An aspartate in an acidic loop, held by two antibody arginines in the starting model, was the most distinctive residue of the site on this target, a DUF433 domain-containing protein from a Chloroflexota bacterium. All structures and outcomes here were computed, and none was checked by experiment.

Target: MPSGNQRPEFLTEHPHIIRLQGVHGGRPIVRGTGVSVQTIVALFKQNVSPEQIVEDYDGDLTFAQVYDALSYYYDHPGEIDQYLEENRAALEQGWQPPVSS

Starting antibody Fv: VH: QVQLKESGPGLVAPSQSLSITCTVSGFSLSSGRVNWVRQPPGKGLEWLGMIDSDGDTSYNSALKSRLSISKDNSKSQVFLKMNSLHTDDTARYYCARLQYSDEDYWGQGTTLTVSS VL: DIQMTQSPASLSASVGETVTITCRASGNVNNRLAWYQQKQGKSPQLLVYYASLLADGVPSRFSGSGSGTQYSLKINSLQPEDFGSYYCQHYYDYPLTFGGGTKLEIK

Co-folded model of the target and the binder:
Amino acid sequence: MPSGNQRPEFLTEHPHIIRLQGVHGGRPIVRGTGVSVQTIVALFKQNVSPEQIVEDYDGDLTFAQVYDALSYYYDHPGEIDQYLEENRAALEQGWQPPVSS
Amino acid sequence: QVQLKESGPGLVAPSQSLSITCTVSGFSLSSGRVNWVRQPPGKGLEWLGMIDSDGDTSYNSALKSRLSISKDNSKSQVFLKMNSLHTDDTARYYCARLQYSDEDYWGQGTTLTVSS
Amino acid sequence: DIQMTQSPASLSASVGETVTITCRASGNVNNRLAWYQQKQGKSPQLLVYYASLLADGVPSRFSGSGSGTQYSLKINSLQPEDFGSYYCQHYYDYPLTFGGGTKLEIK
């Protein structure tokens, strides 16, 4: 116990995906980063490929991390979809969807 | 958790060189990139450059002949060097971990004044 | 290089009003567009990434929209804490560039 307080890590069955108490409300994140699984899923659902996600976050995310986040999603789609719906409902009160271009 | 802090000379004469150190914690420079951004007094933000996990750099096109970014992974430090300073280089200089996701992390910035 | 043209440069509004700030890119940035808020004397803070996704803790009265070369930030029902400067930034290709900024002042 030589270091100061650290937030407890809660492991998942996915080696790159953890929860940290007090971070993103305890939602699943990529271990060692500030990037949530729901962010990666949101990009993926907007047709940003895993390759493009890695390229956009080069030096911050690896292929293993991105694919593990997507794998977590497919093991827990209800959980992640609920988080995305919670964010969508909040946005719709103060934001209009983009018009088709 | 993720923290960045800039340290620099404060006041420098024109034509001299600037060296600013960004000390990071909460992430490894071998797996994360760092950006440099400046802001002249009363003006907007200007991106200066970045260094990625592999040590590759990119620079603002207008400033690239005068800029150099390097790092020391073992010391968790990133270095910004700018040669041939002008009074127009007076600004607050930030280092930042720009993730374009739920959170970004910025240092508090350090002020550089270029004056005789 | 892609340049960002942000407008207006300054804006006065009252608490409770709705305001919109726009950015135009000189080339397609394919939704790699962020919005930052900066309060006087503080570091910038991310509000929006990927054109329309809110950063953590950002109130729902903020919204981003747009695609291609045209992007907007809308602030509904302004609160006193919303006054400050706003910047767009693309992150599609290096070099990255910021818009010129919008100073939002209380009327």

Heavy- and light-chain residues carry H: and L:, numbered sequentially along each chain, and target residues have no prefix. That aspartate, Asp60, paired with H:Arg33 and H:Arg97. Each mutant was built on and compared with the best design so far, the template.

## Mutant 1

Phenylalanine in place of both H:Ser28 and H:Tyr100, with glutamate in place of H:Asp102, was computed to be favorable, and all were carried forward. H:Phe28 made no steady contact, and H:Phe100 kept the backbone hydrogen bond to Tyr57. H:Glu102, like the aspartate, lay against His24 and hydrogen-bonded to Ser36 and Thr39. These unchanged contacts did not explain the gain.

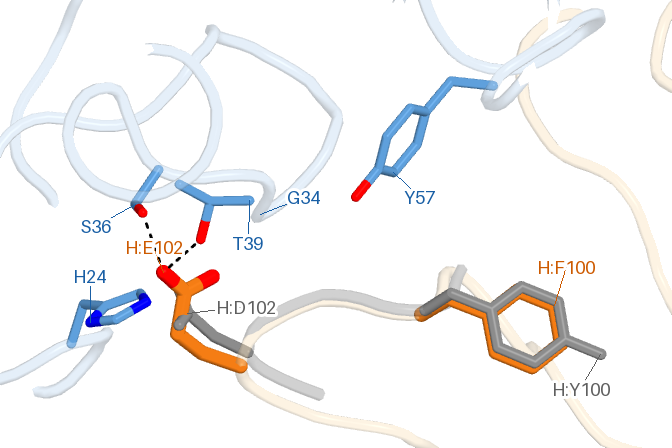
Glutamate at H:102 and phenylalanine at H:100 near His24, Ser36, Thr39 and Tyr57, with old side chains gray, new ones orange and target residues blue. The close-ups each come from a single predicted structure, whose polar contacts are dashed; some don't hold up in repeat predictions, and the text doesn't count them.

## Mutant 2

With asparagine in place of H:Glu102 and methionine in place of L:Tyr50, the modelled interface deteriorated sharply. No reliable pose emerged. The mutations removed a carboxylate suited to the Ser36 and Thr39 hydroxyls and a ring resting on Leu43 and Gln46; either loss could have been responsible.

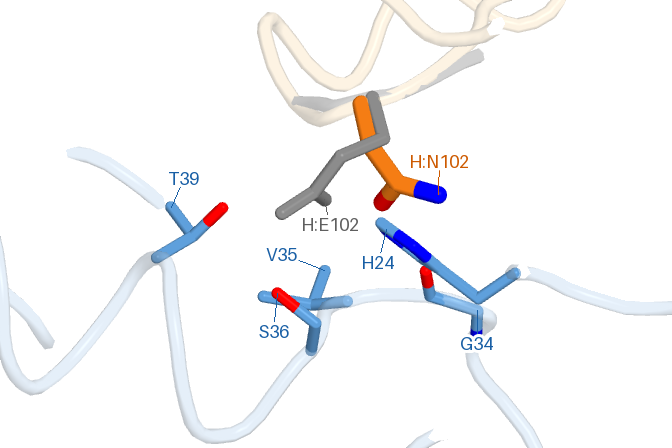
Asparagine at H:102, laid onto the template's pose, near His24, Ser36 and Thr39.

## Mutant 3

Lysine in place of H:Ser31, serine in place of H:Gly32 and methionine in place of L:Tyr50 were predicted to destabilize the complex greatly. The antibody could not be placed with confidence. Both heavy-chain residues had only grazed Gly59 and Asp60, so larger ones may have crowded that loop, although the recurring methionine was also suspect.

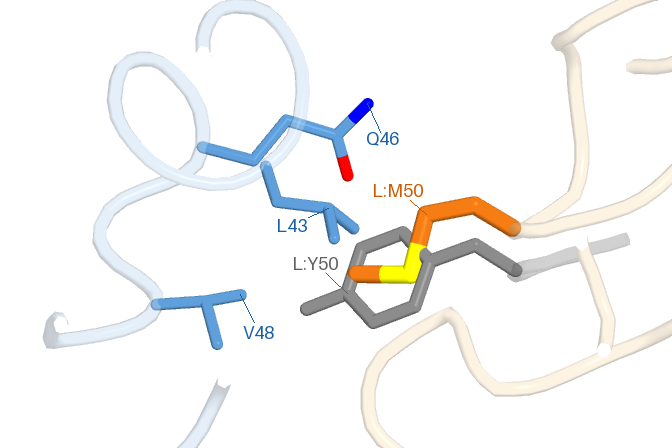
Methionine at L:50 beside Leu43, Gln46 and Val48.

## Mutant 4

Serine in place of both H:Asp52 and H:Asp54 outperformed the template in silico, and both were retained. H:Asp52, in CDR-H2, had sat close to Asp58, so a neutral side chain probably relieved charge repulsion. Position H:54 made no steady contact either way. L:Tyr94 gained a hydrogen bond to Asp58, while H:Arg33 lost its bond to that residue's backbone.

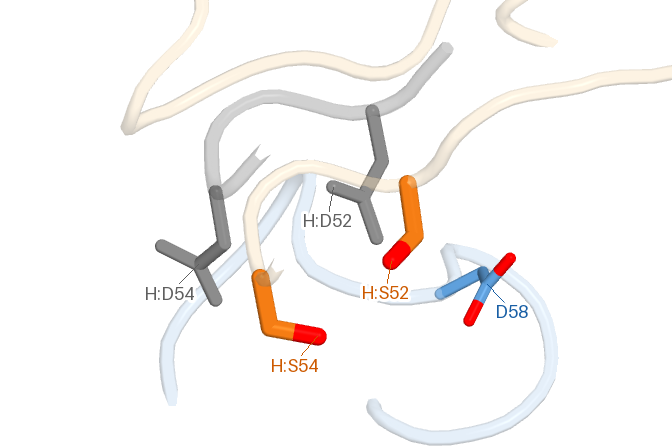
Serines at H:52 and H:54, shown with Asp58.

## Mutant 5

A mutant with arginine in place of H:Gln99 and aspartate in place of H:Glu102 was predicted to bind worse. H:Arg99 formed a salt bridge with Asp60, but the pose shifted and H:Arg33 lost its own, suggesting that the arginines competed. H:Asp102 kept the hydrogen bond to Thr39 but lost hold of Ser36.

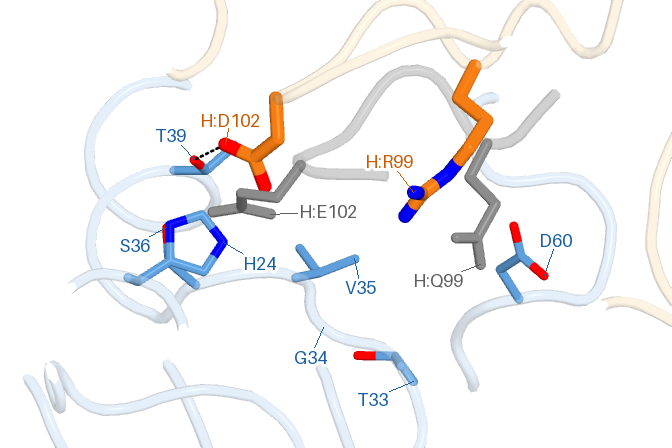
Arginine at H:99 and aspartate at H:102 near His24, Ser36, Thr39 and Asp60.

## Mutant 6

Methionine in place of H:Ser101 and asparagine in place of L:Tyr94 were computed to be unfavorable. The serine had packed against Val35; the methionine also reached Thr39, Tyr57 and Leu61. However, the pose moved and L:Asn94 lacked the hydrogen bond to Asp58, losses that may have outweighed the added packing.

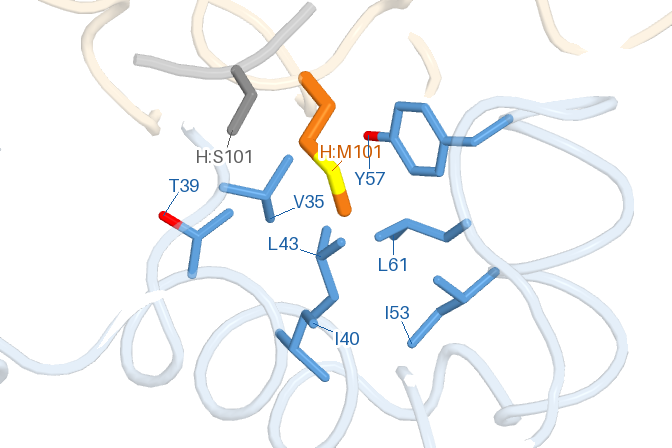
Methionine at H:101 among Val35, Thr39, Tyr57 and Leu61.

## Mutant 7

Histidine in place of H:Ser53, with serine in place of L:Arg32, underperformed severely in silico. No dependable binding mode was found. Serine could not reproduce the CDR-L1 arginine's salt bridge with Asp56, and histidine added bulk where H:Ser53 had just brushed Gly59.

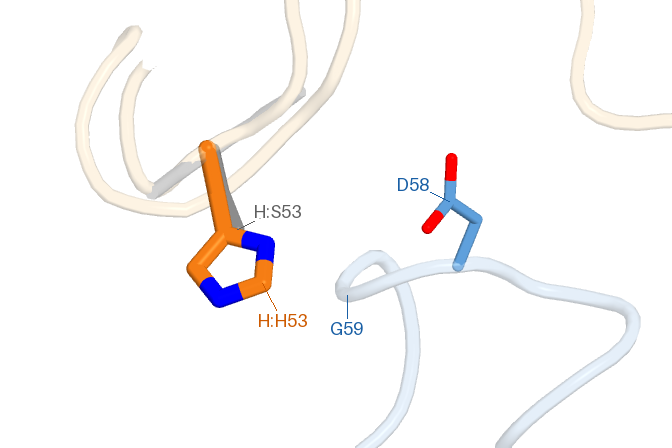
Histidine at H:53, superimposed on the template's pose, with Asp58 and Gly59.

## Mutant 8

Aspartate in place of L:Arg32 and arginine in place of L:Tyr49 were predicted to make binding far worse. The pose became uncertain. The aspartate would have faced Asp56 with a like charge, and the framework tyrosine that had both packed against and hydrogen-bonded to Thr39 was gone.

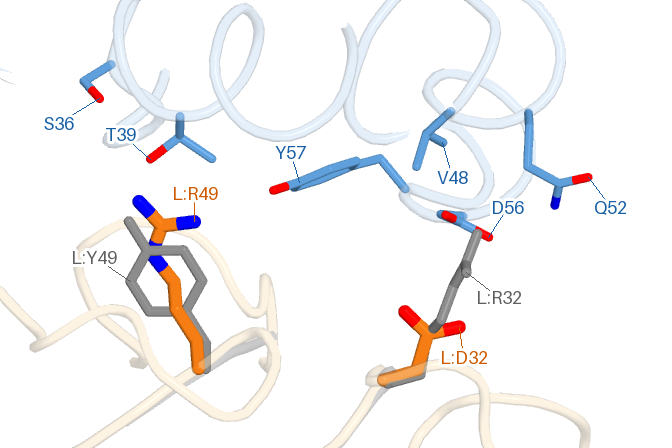
Aspartate at L:32 and arginine at L:49, laid onto the template's pose, near Thr39 and Asp56.

## Mutant 9

The modelled interface deteriorated with tryptophan in place of L:Asn31 and leucine in place of L:Tyr50. The tryptophan packed against Gln46, which the asparagine had scarcely reached, while the leucine kept Leu43 but lost Gln46. The antibody shifted and H:Arg33 lost its grip on Asp60, plausibly the greater cost.

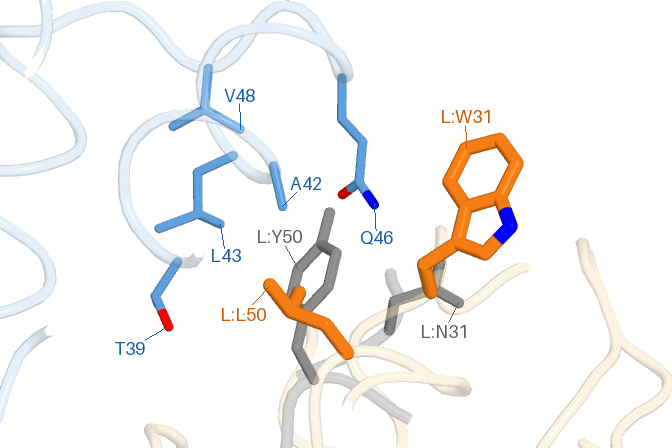
Tryptophan at L:31 and leucine at L:50 near Leu43, Gln46 and Val48.

## Mutant 10

Arginine in place of H:Glu102 and isoleucine in place of L:Leu53 were computed to be highly unfavorable. No credible pose remained. L:Leu53 had only skimmed Ala42, so the likelier cause was the long cation at H:102, where a carboxylate had accepted hydrogen bonds from Ser36 and Thr39.

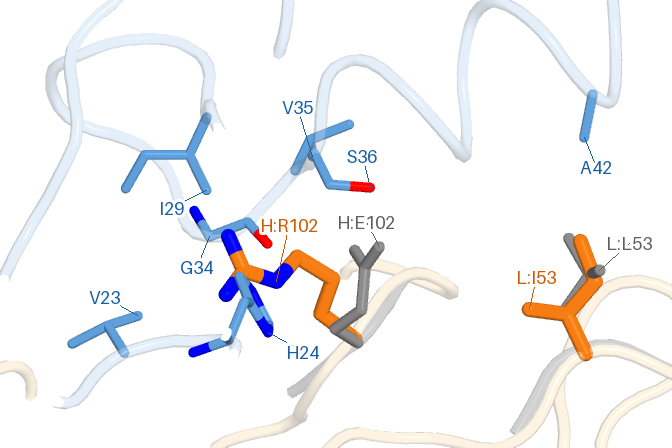
Arginine at H:102 and isoleucine at L:53, laid onto the template's pose, with His24, Ser36 and Ala42.

## Mutant 11

With glutamine in place of both H:Ser101 and L:Arg32, the design was predicted to bind much worse. Its placement was unresolved. Glutamine added bulk beside Val35 and could not pair ionically with Asp56. Every replacement of L:Arg32 had now coincided with loss of the pose, though always alongside another mutation.

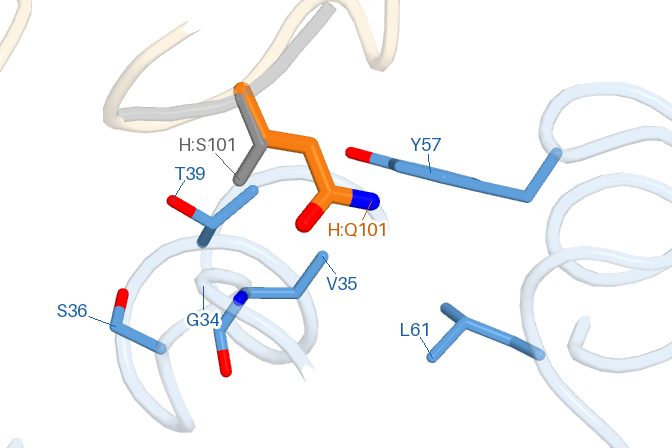
Glutamine at H:101, overlaid on the template's pose, near Val35, Thr39 and Tyr57.

## Mutant 12

Isoleucine in place of H:Gly26 and threonine in place of H:Ser30 were predicted to stabilize the complex greatly, and both entered the template. Neither position had steadily touched the target, and H:Ile26 still did not. In a shifted pose, H:Thr30 hydrogen-bonded to the Gly32 backbone through its main chain and side chain. H:Phe28 now packed against Leu20 and Val23, and H:Leu29 against Thr33. This engagement of CDR-H1 probably underlay the gain.

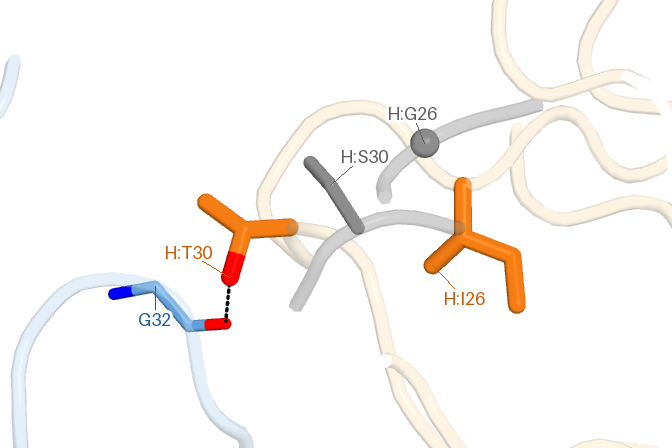
Threonine at H:30 and isoleucine at H:26 with Gly32, the old binder laid onto the new pose.

## Mutant 13

Arginine in place of H:Phe28 and lysine in place of H:Arg33 underperformed by a wide margin in silico. The lysine preserved the Asp60 salt bridge but lost the backbone hydrogen bond to Asp60 and the packing against Tyr57 and Asp58. H:Arg28 left Leu20, Val23 and Thr33, a largely nonpolar patch ill suited to a charge. The pose shifted, and H:Thr30 released Gly32.

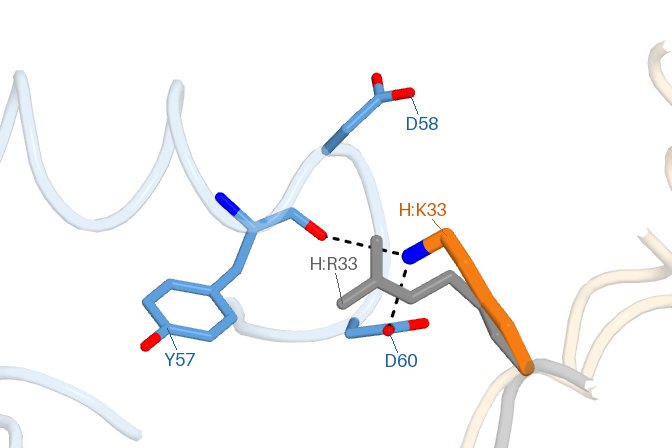
Lysine at H:33 with Tyr57, Asp58 and Asp60, the old binder laid onto the new pose.

## Mutant 14

Alanine in place of H:Thr30 and proline in place of L:Tyr94 were predicted to destabilize the complex. Alanine kept the main-chain bond to Gly32 but lacked the hydroxyl for the side-chain bond. Proline gave up the tyrosine's hydrogen bond and packing with Asp58. Either missing hydroxyl could have mattered.

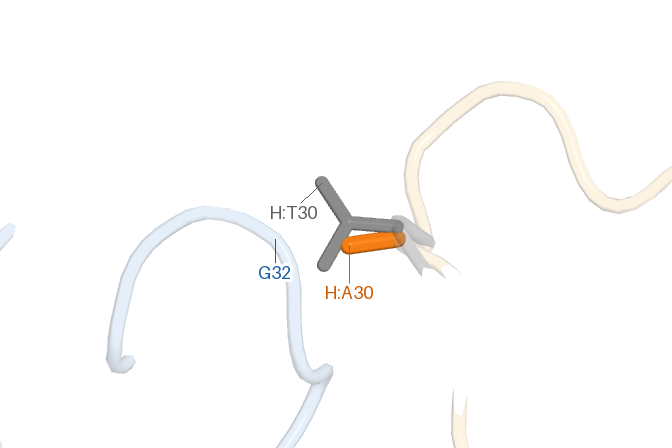
Alanine at H:30 beside Gly32.

## Mutant 15

Asparagine in place of H:Leu29, together with histidine in place of H:Thr30, was computed to be unfavorable. The asparagine still lay against Thr33, but the histidine no longer hydrogen-bonded to Gly32, perhaps because its ring kept the backbones apart.

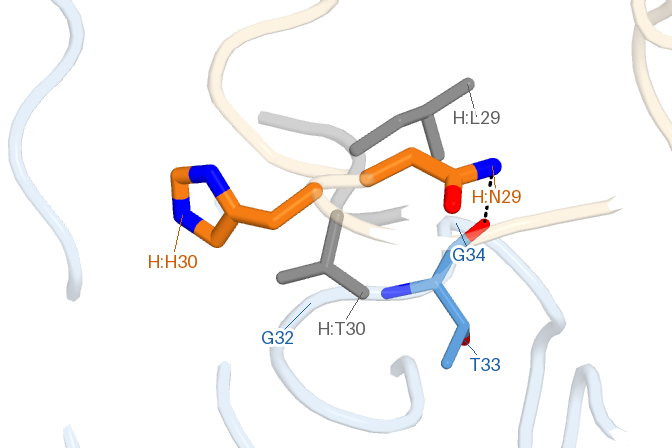
Asparagine at H:29 and histidine at H:30 near Gly32, Thr33 and Gly34.

## The resulting design

Mutant 12, which included the mutations of mutants 1 and 4, was the best overall. It had a confidently modelled interface and was predicted to bind far better than the starting antibody.

Final sequence: VH: QVQLKESGPGLVAPSQSLSITCTVSIFFLTSGRVNWVRQPPGKGLEWLGMISSSGDTSYNSALKSRLSISKDNSKSQVFLKMNSLHTDDTARYYCARLQFSEEDYWGQGTTLTVSS VL: DIQMTQSPASLSASVGETVTITCRASGNVNNRLAWYQQKQGKSPQLLVYYASLLADGVPSRFSGSGSGTQYSLKINSLQPEDFGSYYCQHYYDYPLTFGGGTKLEIK

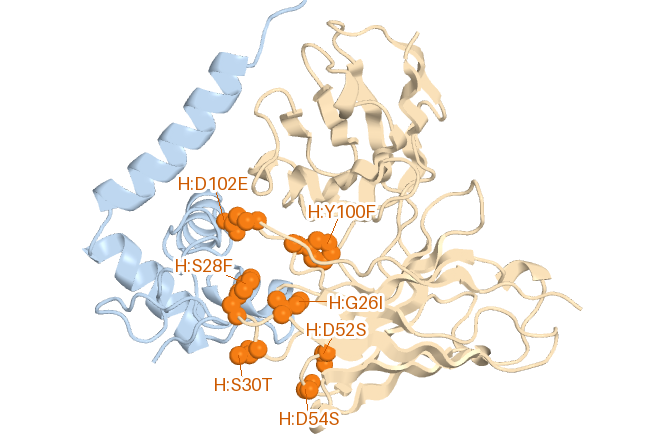
The final complex, with the target pale blue, the binder pale orange and side chains that differ from the start as orange spheres.

Because mutations were never tried singly, individual preferences remained inferences. At the target's acidic stretch, the predictions favored arginine at H:33 for Asp60 and at L:32 for Asp56, with tyrosine at L:94 and a neutral residue at H:52 near Asp58. They favored a carboxylate at H:102 for His24, Ser36 and Thr39, a small side chain at H:101, and tyrosines at L:49 and L:50 against the helix bearing Thr39, Leu43 and Gln46. In CDR-H1, they favored an aromatic ring at H:28 over Leu20 and Val23, and threonine at H:30 for the Gly32 backbone. They disfavored an acid facing Asp56 or Asp58, positive charge at H:28 or H:102, and larger side chains that gained contacts while displacing H:Arg33 from Asp60.